# A nanobody against a Psychrobacter tetratricopeptide repeat protein

How can a binder cover oily side chains while satisfying the charges around them? That is the problem posed by this site on a tetratricopeptide repeat protein from Psychrobacter, where nonpolar, acidic and basic residues share a largely helical surface. All structures and outcomes here are computed, and none has been measured.

Target: MTVSAIAIQEFEEDDFIECTQQTLEDIRDFNVYEAAAEKGDPSAQSEVAVMYFIGQGVIKDIPTGIKWLEKSANQGDATAQHHLSLMYNRGYGVRQSKMEAKKWFGKACDNGSQSACDEYRKLNQK

Starting nanobody: QVQLVESGGGLVQPGGSLRLSCAASGSLDDFNVMGWYRQAPGEQRESVASMAFLEEDEYADSVKGRFTISRDNAKNTVALQMNSLKPEDTAVYYCHAAVLQRGGSEHYWGQGTQVTVSS

Predicted complex (target, then binder):
């Protein structure tokens, strides 16, 4: 789930009528992913982290989301590593660090994230 | 109530630089999109740069390589560094923040700051 996809839909505010059903589905989805994350599934841990960051199915909690994201990233999940690198690059929920961002972009690149490879290259040119 | 206040606009010669700053009354972490728009007289307001949660920064083609969006958490500000300024960059620049979610969105705008690039 990306914020850009949500932003593209912003001028289409017509879907309000299904909000309550979506909230229930979000809670169910969170519970499923949380159970898998507790069992150590790195993809589920990354998803749970994002749910905490945006308050989807759970009350927004940036510190908790970071804890889950770090668990996933330390297991080599490229999506989590890429997200963590963006958070360090901007200082979102963590103290900003270009050094940490570059490290995590590089790891995500090594683990298959082409967008992280592109970001790693950009940081080396500057 | 969210308030966004821009600063740093002014008059500059072609090739010069300016740094715009946008101060927010609430935490920057309350928004999942922050960015800069601009509007020249008689033109539509256009996106210049945006920083979306967990997405790469995006820029209008006309400013790529010259403008950089960044955030400063200690000052609770978002900045737009504008280098190699051209006369066509002349516009009122607006800070923008949004909370985007399914079925709706909340948008916040600053008052705007004038940037004029001329000899």
């Amino acid at each position: 789930m990306t914020v850009s996809a949500i932003a593209i839909q912003e001028f289409e505010e017509d879907d309000f009528i299904e909000c309550t059903q979506q909230t229930l589905e979000d809670i169910r989805d969170f519970n499923v992913y949380e159970a898998a994350a507790e069992k150590g599934d790195p993809s589920a841990q990354s998803e749970v982290a994002v749910m905490y960051f945006i308050g989807q199915g759970v009350i927004k909690d940036i510190p908790t989301g970071i804890k889950w994201l770090e668990k996933s990233a330390n297991q080599g999940d490229a999506t989590a590593q890429h997200h963590l690198s963006l958070m360090y690059n901007r200082g979102y929920g963590v103290r900003q660090s270009k050094m940490e961002a570059k490290k995590w972009f590089g790891k995500a690149c090594d683990n298959g994230s082409q967008s992280a490879c592109d970001e790693y290259r950009k940081l080396n040119q500057k | 109530q969210v308030q966004l206040v821009e600063s740093g606009g002014g008059l500059v010669q072609p090739g010069g630089s300016l740094r715009l700053s946008c101060a927010a009354s609430g935490s920057l972490d309350d928004f999942n999109v922050m960015g800069w728009y601009r509007q020249a007289p008689g033109e539509q307001r256009e996106s210049v740069a945006s920083m979306a949660f967990l997405e790469e920064d995006e820029y209008a083609d006309s400013v790529k390589g010259r403008f950089t969006i960044s955030r400063d958490n200690a000052k609770n500000t978002v900045a737009l560094q504008m280098n190699s300024l051209k006369p066509e960059d002349t516009a009122v620049y607006y800070c923008h923040a949004a909370v985007l979610q399914r079925g709706g969105s909340e948008h916040y705008w600053g008052q705007g700051t004038q940037v004029t690039v001329s000899s």

Numbering runs sequentially along each chain, without an antibody scheme. Changes always refer to the binder, and each variant is compared with the baseline, the best design so far.

## CDR2 and its neighbours

Does the nanobody bind worse after Asn32Ser + Glu55Asp?

Prediction: Yes, it binds worse, and the baseline stays. Asn32 in CDR1 has no stable contact, while Glu55 in CDR2 hydrogen-bonds through its backbone to target Arg90. The variant cannot be placed reliably, and since aspartate could keep that backbone bond, the contacts offer no explanation.

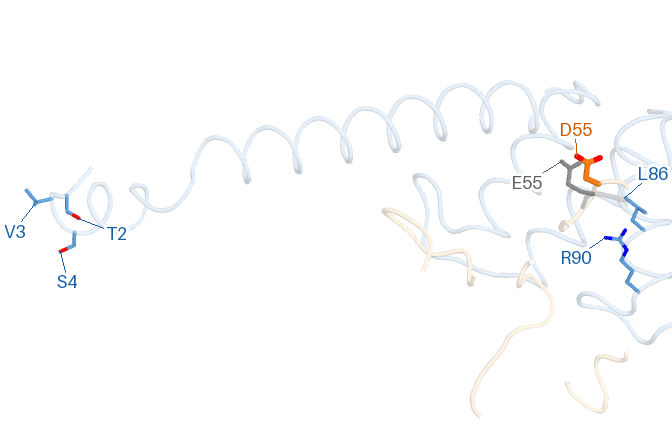
Glu55Asp near target Ser4, Leu86 and Arg90, with the old side chain gray, the new one orange and target residues blue. Each close-up shows one of several predicted models, with close polar atoms joined by dashes; the discussion ignores those that don't recur across predictions.

Would Ala52Val + Phe53Leu count as affinity maturation?

Prediction: Yes, affinity rises, and both changes enter the baseline. In CDR2, Val52 keeps alanine's backbone bond to target Arg90. Binder Phe53 lies against target Phe53, Ile54 and Tyr92, whereas leucine retains only Tyr92. However, binder Leu54 now reaches target Val50 and Phe53, and binder Glu56 bonds to target His82. The smaller residue may let the loop settle differently.

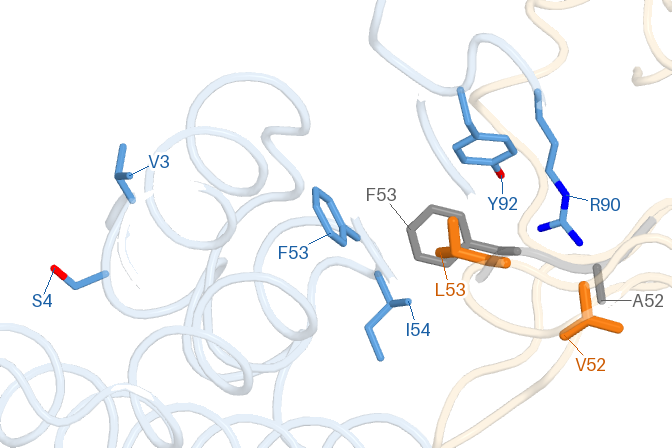
Phe53Leu + Ala52Val beside target Phe53, Ile54, Arg90 and Tyr92.

## The acidic patch and the rim

Suppose we swap in Asp30Asn + Arg102Asn. Is that an upgrade?

Prediction: No, a downgrade, so the baseline holds. Residue 30 goes from grazing target Lys60 to a backbone hydrogen bond with it, and binder Gln101 bonds to the backbone of target Ile54. In CDR3, though, Arg102's salt bridge to target Asp26 gives way to hydrogen bonds with target Asp26 and Gln56. A neutral amide probably suits this acidic patch less well.

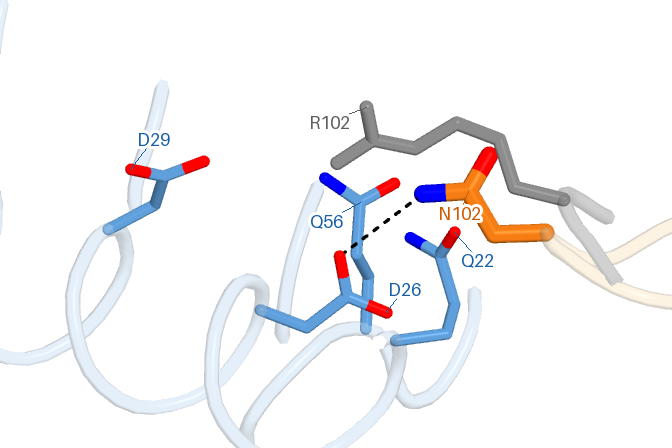
Arg102Asn among target Gln22, Asp26, Asp29 and Gln56.

Does Asn32Leu + Glu55Trp enhance binding?

Prediction: No, it reduces binding and is dropped. Residue 32 still only brushes target Ile54, and Trp55 keeps the backbone bond to target Arg90, so the added hydrophobic surface finds no new partner. Elsewhere, binder Leu54 leaves target Val50 and binder Arg102 loses its salt bridge, which may explain the decline.

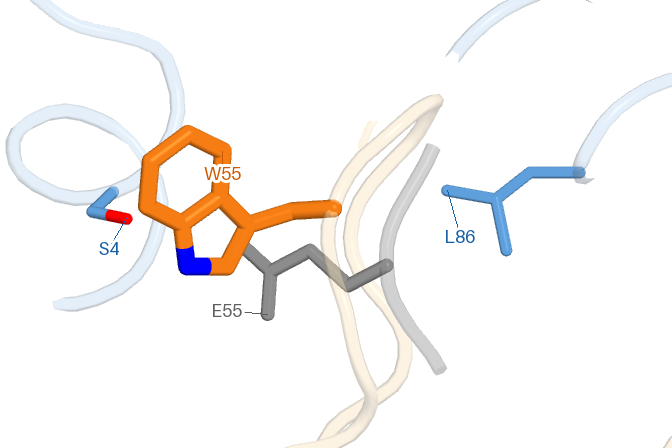
Glu55Trp near target Ser4 and Leu86.

Is Leu28Pro + Arg102Phe an upgrade over the baseline?

Prediction: No, it is a downgrade and is not kept. Neither residue at 28 makes a lasting contact. Phe102 trades the salt bridge for contact with target Asp26 and Gln56 and a backbone bond to target Ile54. The nanobody shifts, forming new contacts but losing backbone bonds from binder Asp29 to target Lys60 and from Val52 to target Arg90. Again, the missing charge may matter.

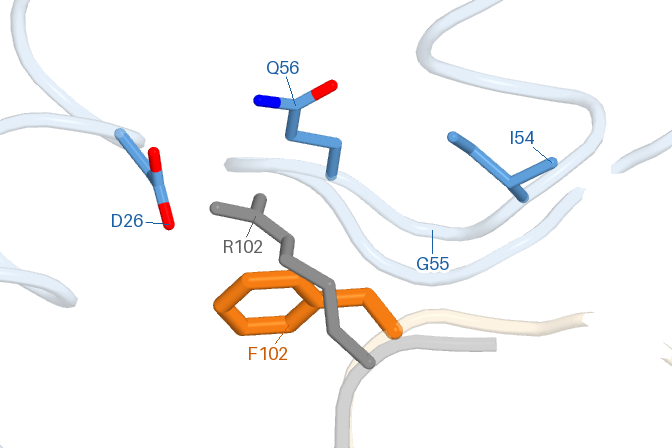
Arg102Phe near target Asp26, Ile54 and Gln56, with the old binder laid onto the new pose.

Is binding worse after Glu56Asp + Gly103His?

Prediction: No, it is better, and this becomes the baseline. The shorter Asp56 keeps the hydrogen bond to target His82 and adds one to target Ser115, though it remains near the like charge of target Glu119. His103 skims target Gln22, where glycine had no stable contact, and framework Arg71 loses some contact with target Arg90. Either change could supply the gain.

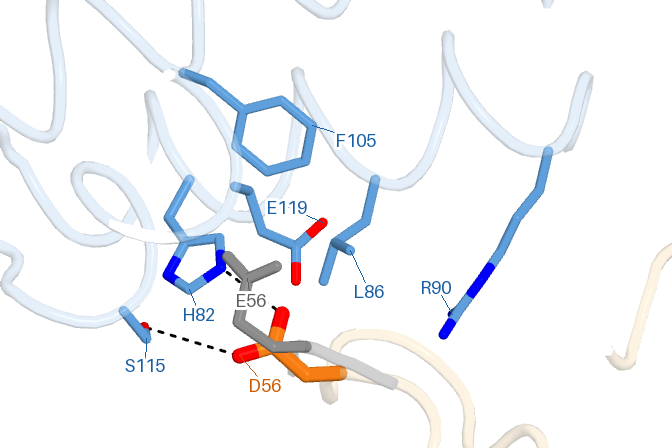
Glu56Asp near target His82, Ser115 and Glu119.

## The hydrophobic patch and surrounding loops

Would Val52Ile + Leu54Pro + Gln101Thr mature affinity?

Prediction: No, it erodes affinity sharply and is discarded. In the baseline, Val52 touches target Val3 and bonds to Arg90, Gln101 grazes target Ile6, and Leu54 nestles against target Val50, Phe53, His83 and Met87. The variant has no dependable binding position. Proline is a plausible culprit, since it shortens that nonpolar side chain and constrains the backbone.

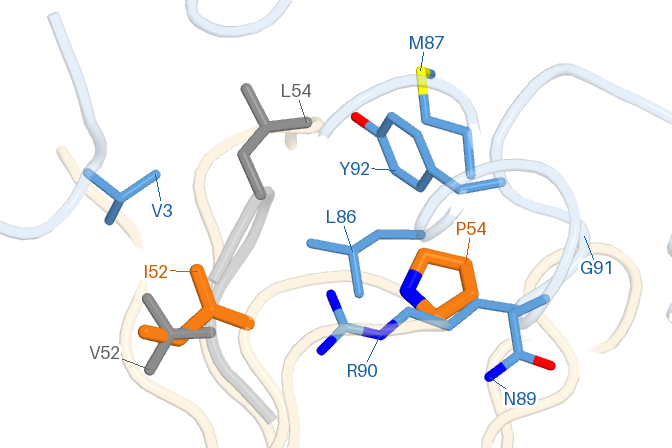
Leu54Pro + Val52Ile near target Met87, Arg90 and Tyr92, with the variant laid onto the earlier pose.

If we substitute Asp29Asn + Leu54Phe + Glu55Gln, is that an upgrade?

Prediction: Yes, an upgrade, and all three are carried forward. Phe54 meets the same target residues as leucine, perhaps filling the space more fully. Asn29 in CDR1 keeps its contacts with target Lys60, Ile62 and Tyr92 and adds a backbone bond to Tyr92. Gln55 gives up target Ser4 but keeps its backbone bond to Arg90. Binder Leu53 also gains target Met87 and a backbone bond to Arg90.

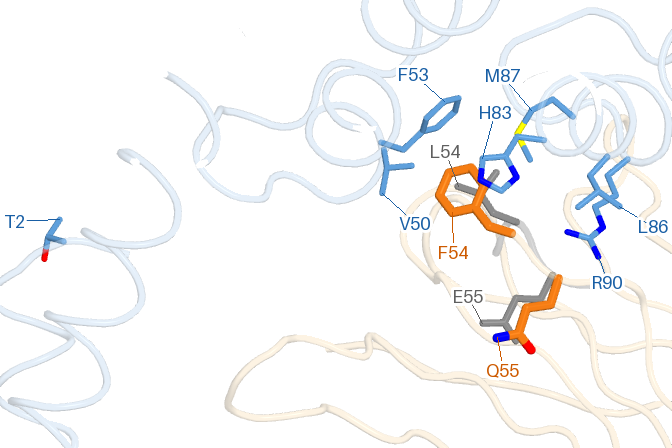
Leu54Phe + Glu55Gln beside target Val50, Phe53, His83, Met87 and Arg90.

Does Asn29Asp + Leu53Lys strengthen binding?

Prediction: No, it greatly weakens binding, so the baseline stands. No reliable complex emerges. Asp29 sat beside target Lys60 and Tyr92 in earlier designs, so suspicion falls on Lys53, which puts a positive charge where leucine rests against target Met87 and Tyr92, close to Arg90.

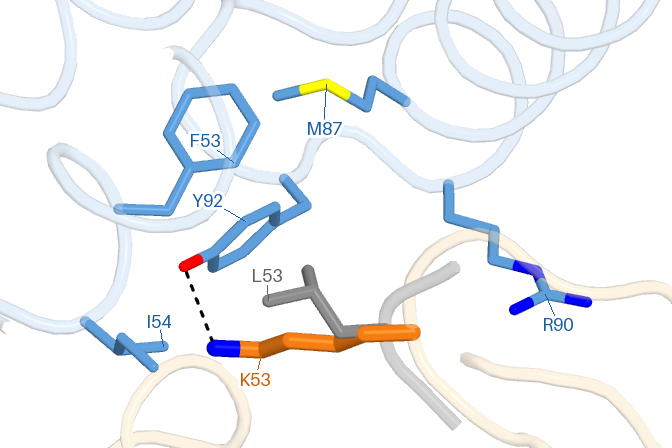
Leu53Lys near target Met87, Arg90 and Tyr92.

Is Leu100Thr + Gln101Thr a step up for binding?

Prediction: Yes, a step up, and the baseline takes both. Neither CDR3 position holds a stable target contact before or after, but binder Arg102 now also touches target Glu25. The threonines may act indirectly through loop shape, though the contacts cannot establish that.

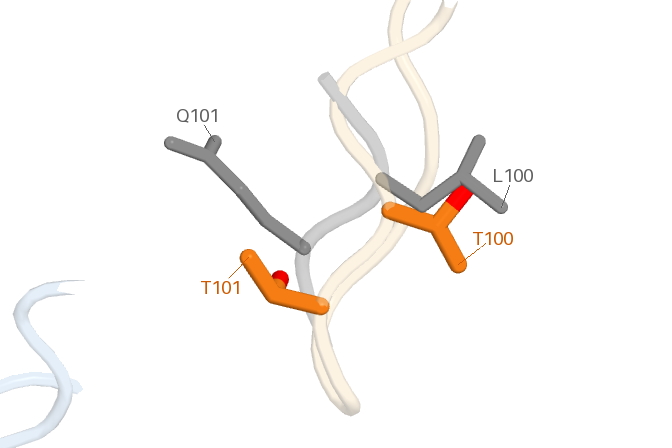
Gln101Thr + Leu100Thr, with no target residue close enough to be drawn.

Does the nanobody bind worse with Asn32Ser + Val52Ile + Leu53Gln?

Prediction: Yes, far worse, and the variant is set aside. The model cannot place it with confidence. Asn32 only skims target Ile54 and Val52 bonds through its backbone to target Arg90, but Leu53 lies against target Phe53, Met87 and Tyr92, a poor setting for a polar amide. Still, Ser32 and Ile52 each appeared in an earlier variant that could not be placed, so the cause is uncertain.

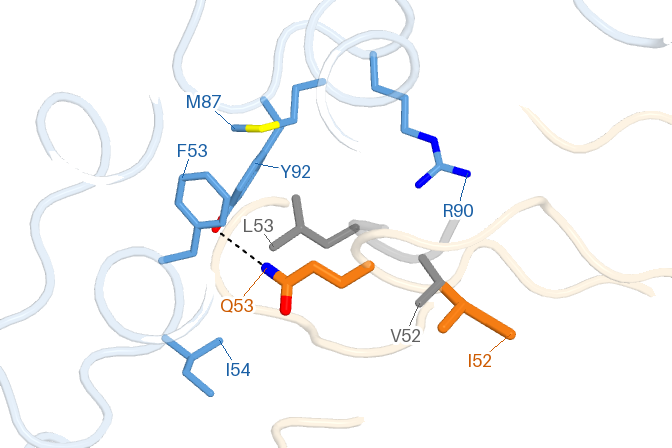
Leu53Gln + Val52Ile beside target Phe53, Met87, Arg90 and Tyr92.

Would Val52Gln + Leu53Val + Asp57Gln be affinity-maturing?

Prediction: No, affinity falls steeply, and nothing is kept. All three CDR2 residues engage target Arg90 in the baseline, Val52 and Leu53 by backbone bonds and Asp57 by a salt bridge. The variant finds no convincing position. Glutamine at 57 removes the countercharge, and valine at 53 may be too short for the hydrophobic patch.

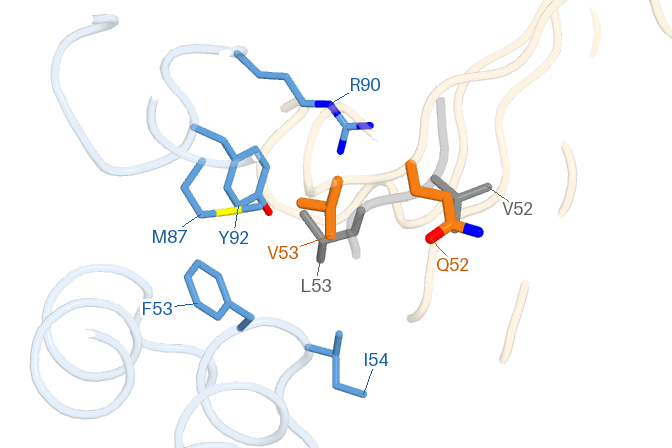
Leu53Val + Val52Gln near target Phe53, Met87, Arg90 and Tyr92, with the variant laid onto the earlier pose.

## Polar contacts around the patch

Suppose we introduce Asn29Asp + Gln55Ser + His103Arg. Is that an upgrade?

Prediction: No, a large downgrade, leaving the baseline in place. Residues 29 and 55 keep their backbone bonds, although binder Asp29 loses target Ile62. His103 by now touches target Gln22 and hydrogen-bonds to Asp26, while arginine holds neither despite its complementary charge. Binder Leu53 and Phe54 also lose target Met87, and Arg102 loses target Glu25, suggesting a general loosening.

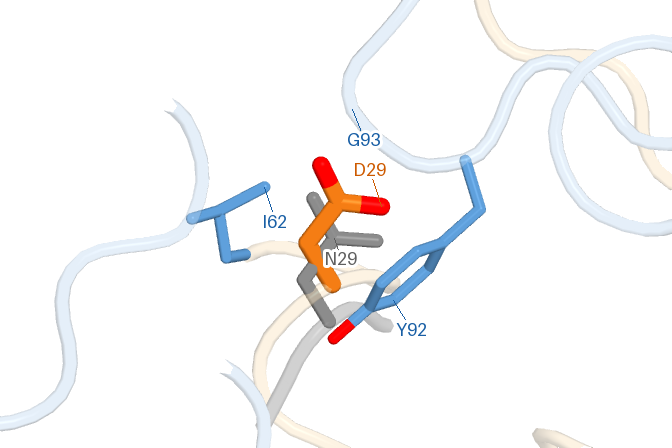
Asn29Asp near target Ile62, Tyr92 and Gly93.

Does Asn29Phe + Asp56Tyr enhance binding?

Prediction: No, it reduces binding severely and is rejected. Asn29 makes backbone bonds to target Lys60 and Tyr92, and Asp56 bonds to target His82 beside Glu119. With rings at both positions, no trustworthy arrangement is found. Tyrosine removes a like-charge pairing, but either ring may be too bulky.

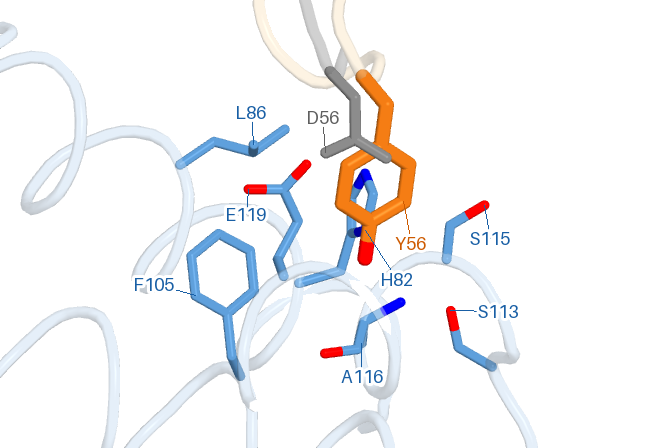
Asp56Tyr near target His82, Phe105, Ser115 and Glu119.

Is Phe54Tyr + Asp57Glu an upgrade on the baseline?

Prediction: No, it is a major downgrade, and the baseline remains. Both changes look conservative, yet the complex cannot be modelled reliably. Tyrosine may push a hydroxyl into the largely nonpolar space among target Val50, Phe53, His83 and Met87, while the longer glutamate may misalign the salt bridge to target Arg90.

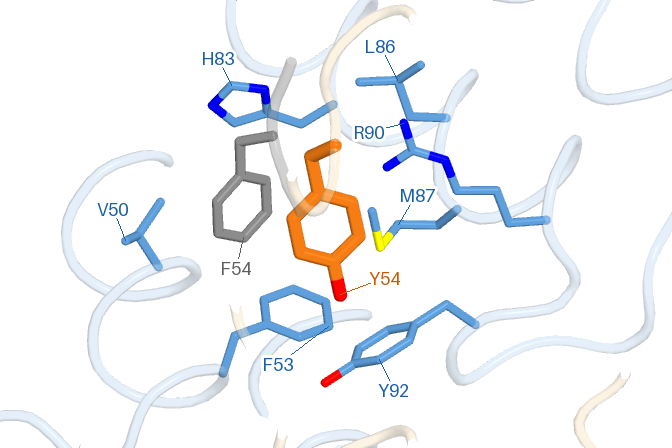
Phe54Tyr among target Val50, Phe53, His83 and Met87, with the variant laid onto the earlier pose.

Is the nanobody a worse binder after Asp57Asn + Arg102Lys?

Prediction: Yes, much worse, so neither change is adopted. Lys102 preserves arginine's salt bridges to target Asp26 and Asp29, exchanging contact with target Glu25 for Gln56. Asn57 reduces the salt bridge with target Arg90 to a hydrogen bond. That lost charge pair is the likelier cause, though lysine may contribute.

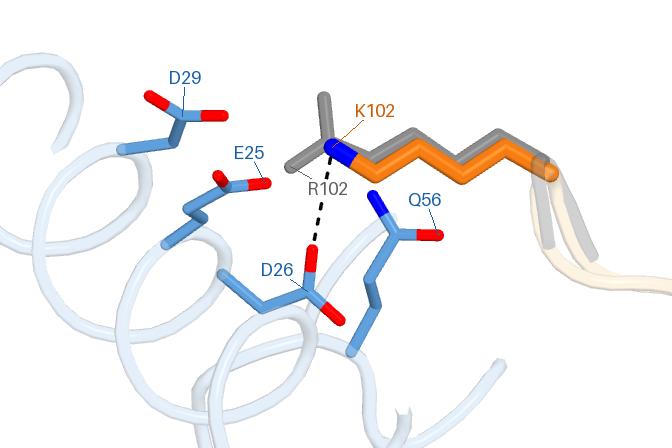
Arg102Lys among target Glu25, Asp26, Asp29 and Gln56.

## What this target wants

The best design carries Asp29Asn + Ala52Val + Phe53Leu + Leu54Phe + Glu55Gln + Glu56Asp + Leu100Thr + Gln101Thr + Gly103His. It is predicted to bind far better than the start, with a confidently modelled interface.

Final nanobody: QVQLVESGGGLVQPGGSLRLSCAASGSLNDFNVMGWYRQAPGEQRESVASMVLFQDDEYADSVKGRFTISRDNAKNTVALQMNSLKPEDTAVYYCHAAVTTRHGSEHYWGQGTQVTVSS

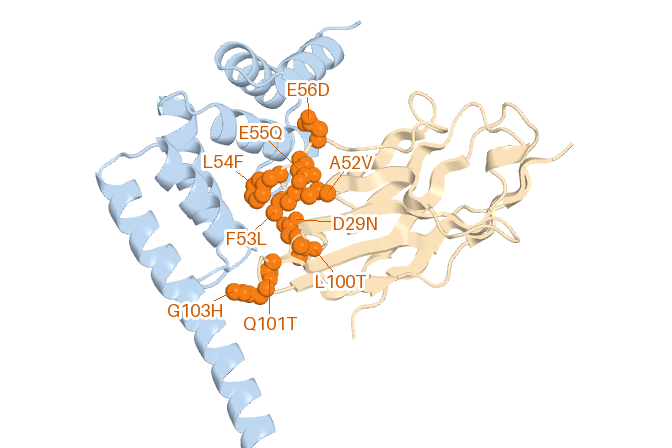
The final complex, with the target pale blue, the binder pale orange and side chains that differ from the start as orange spheres.

Because changes came in groups, individual preferences are inferences. The predictions favor a nonpolar CDR2 tip, with binder Leu53 and Phe54 covering target Val50, Phe53, His83, Met87 and Tyr92. Around target Arg90, they favor backbone bonds from binder Val52, Leu53 and Gln55, together with a short acid at binder position 57.

At the edges, they favor compact polar residues: binder Asn29 by target Lys60 and Tyr92, and Asp56 by target His82. In CDR3, they favor Arg102 facing target Asp26 and Asp29, flanked by His103 and by threonines at 100 and 101.

On the binder, the predictions argue against polar or charged groups at 53 and 54, proline at 54, enlarging Val52, aromatic rings at 29, 55 and 56, and neutralizing the charge at 57 or 102.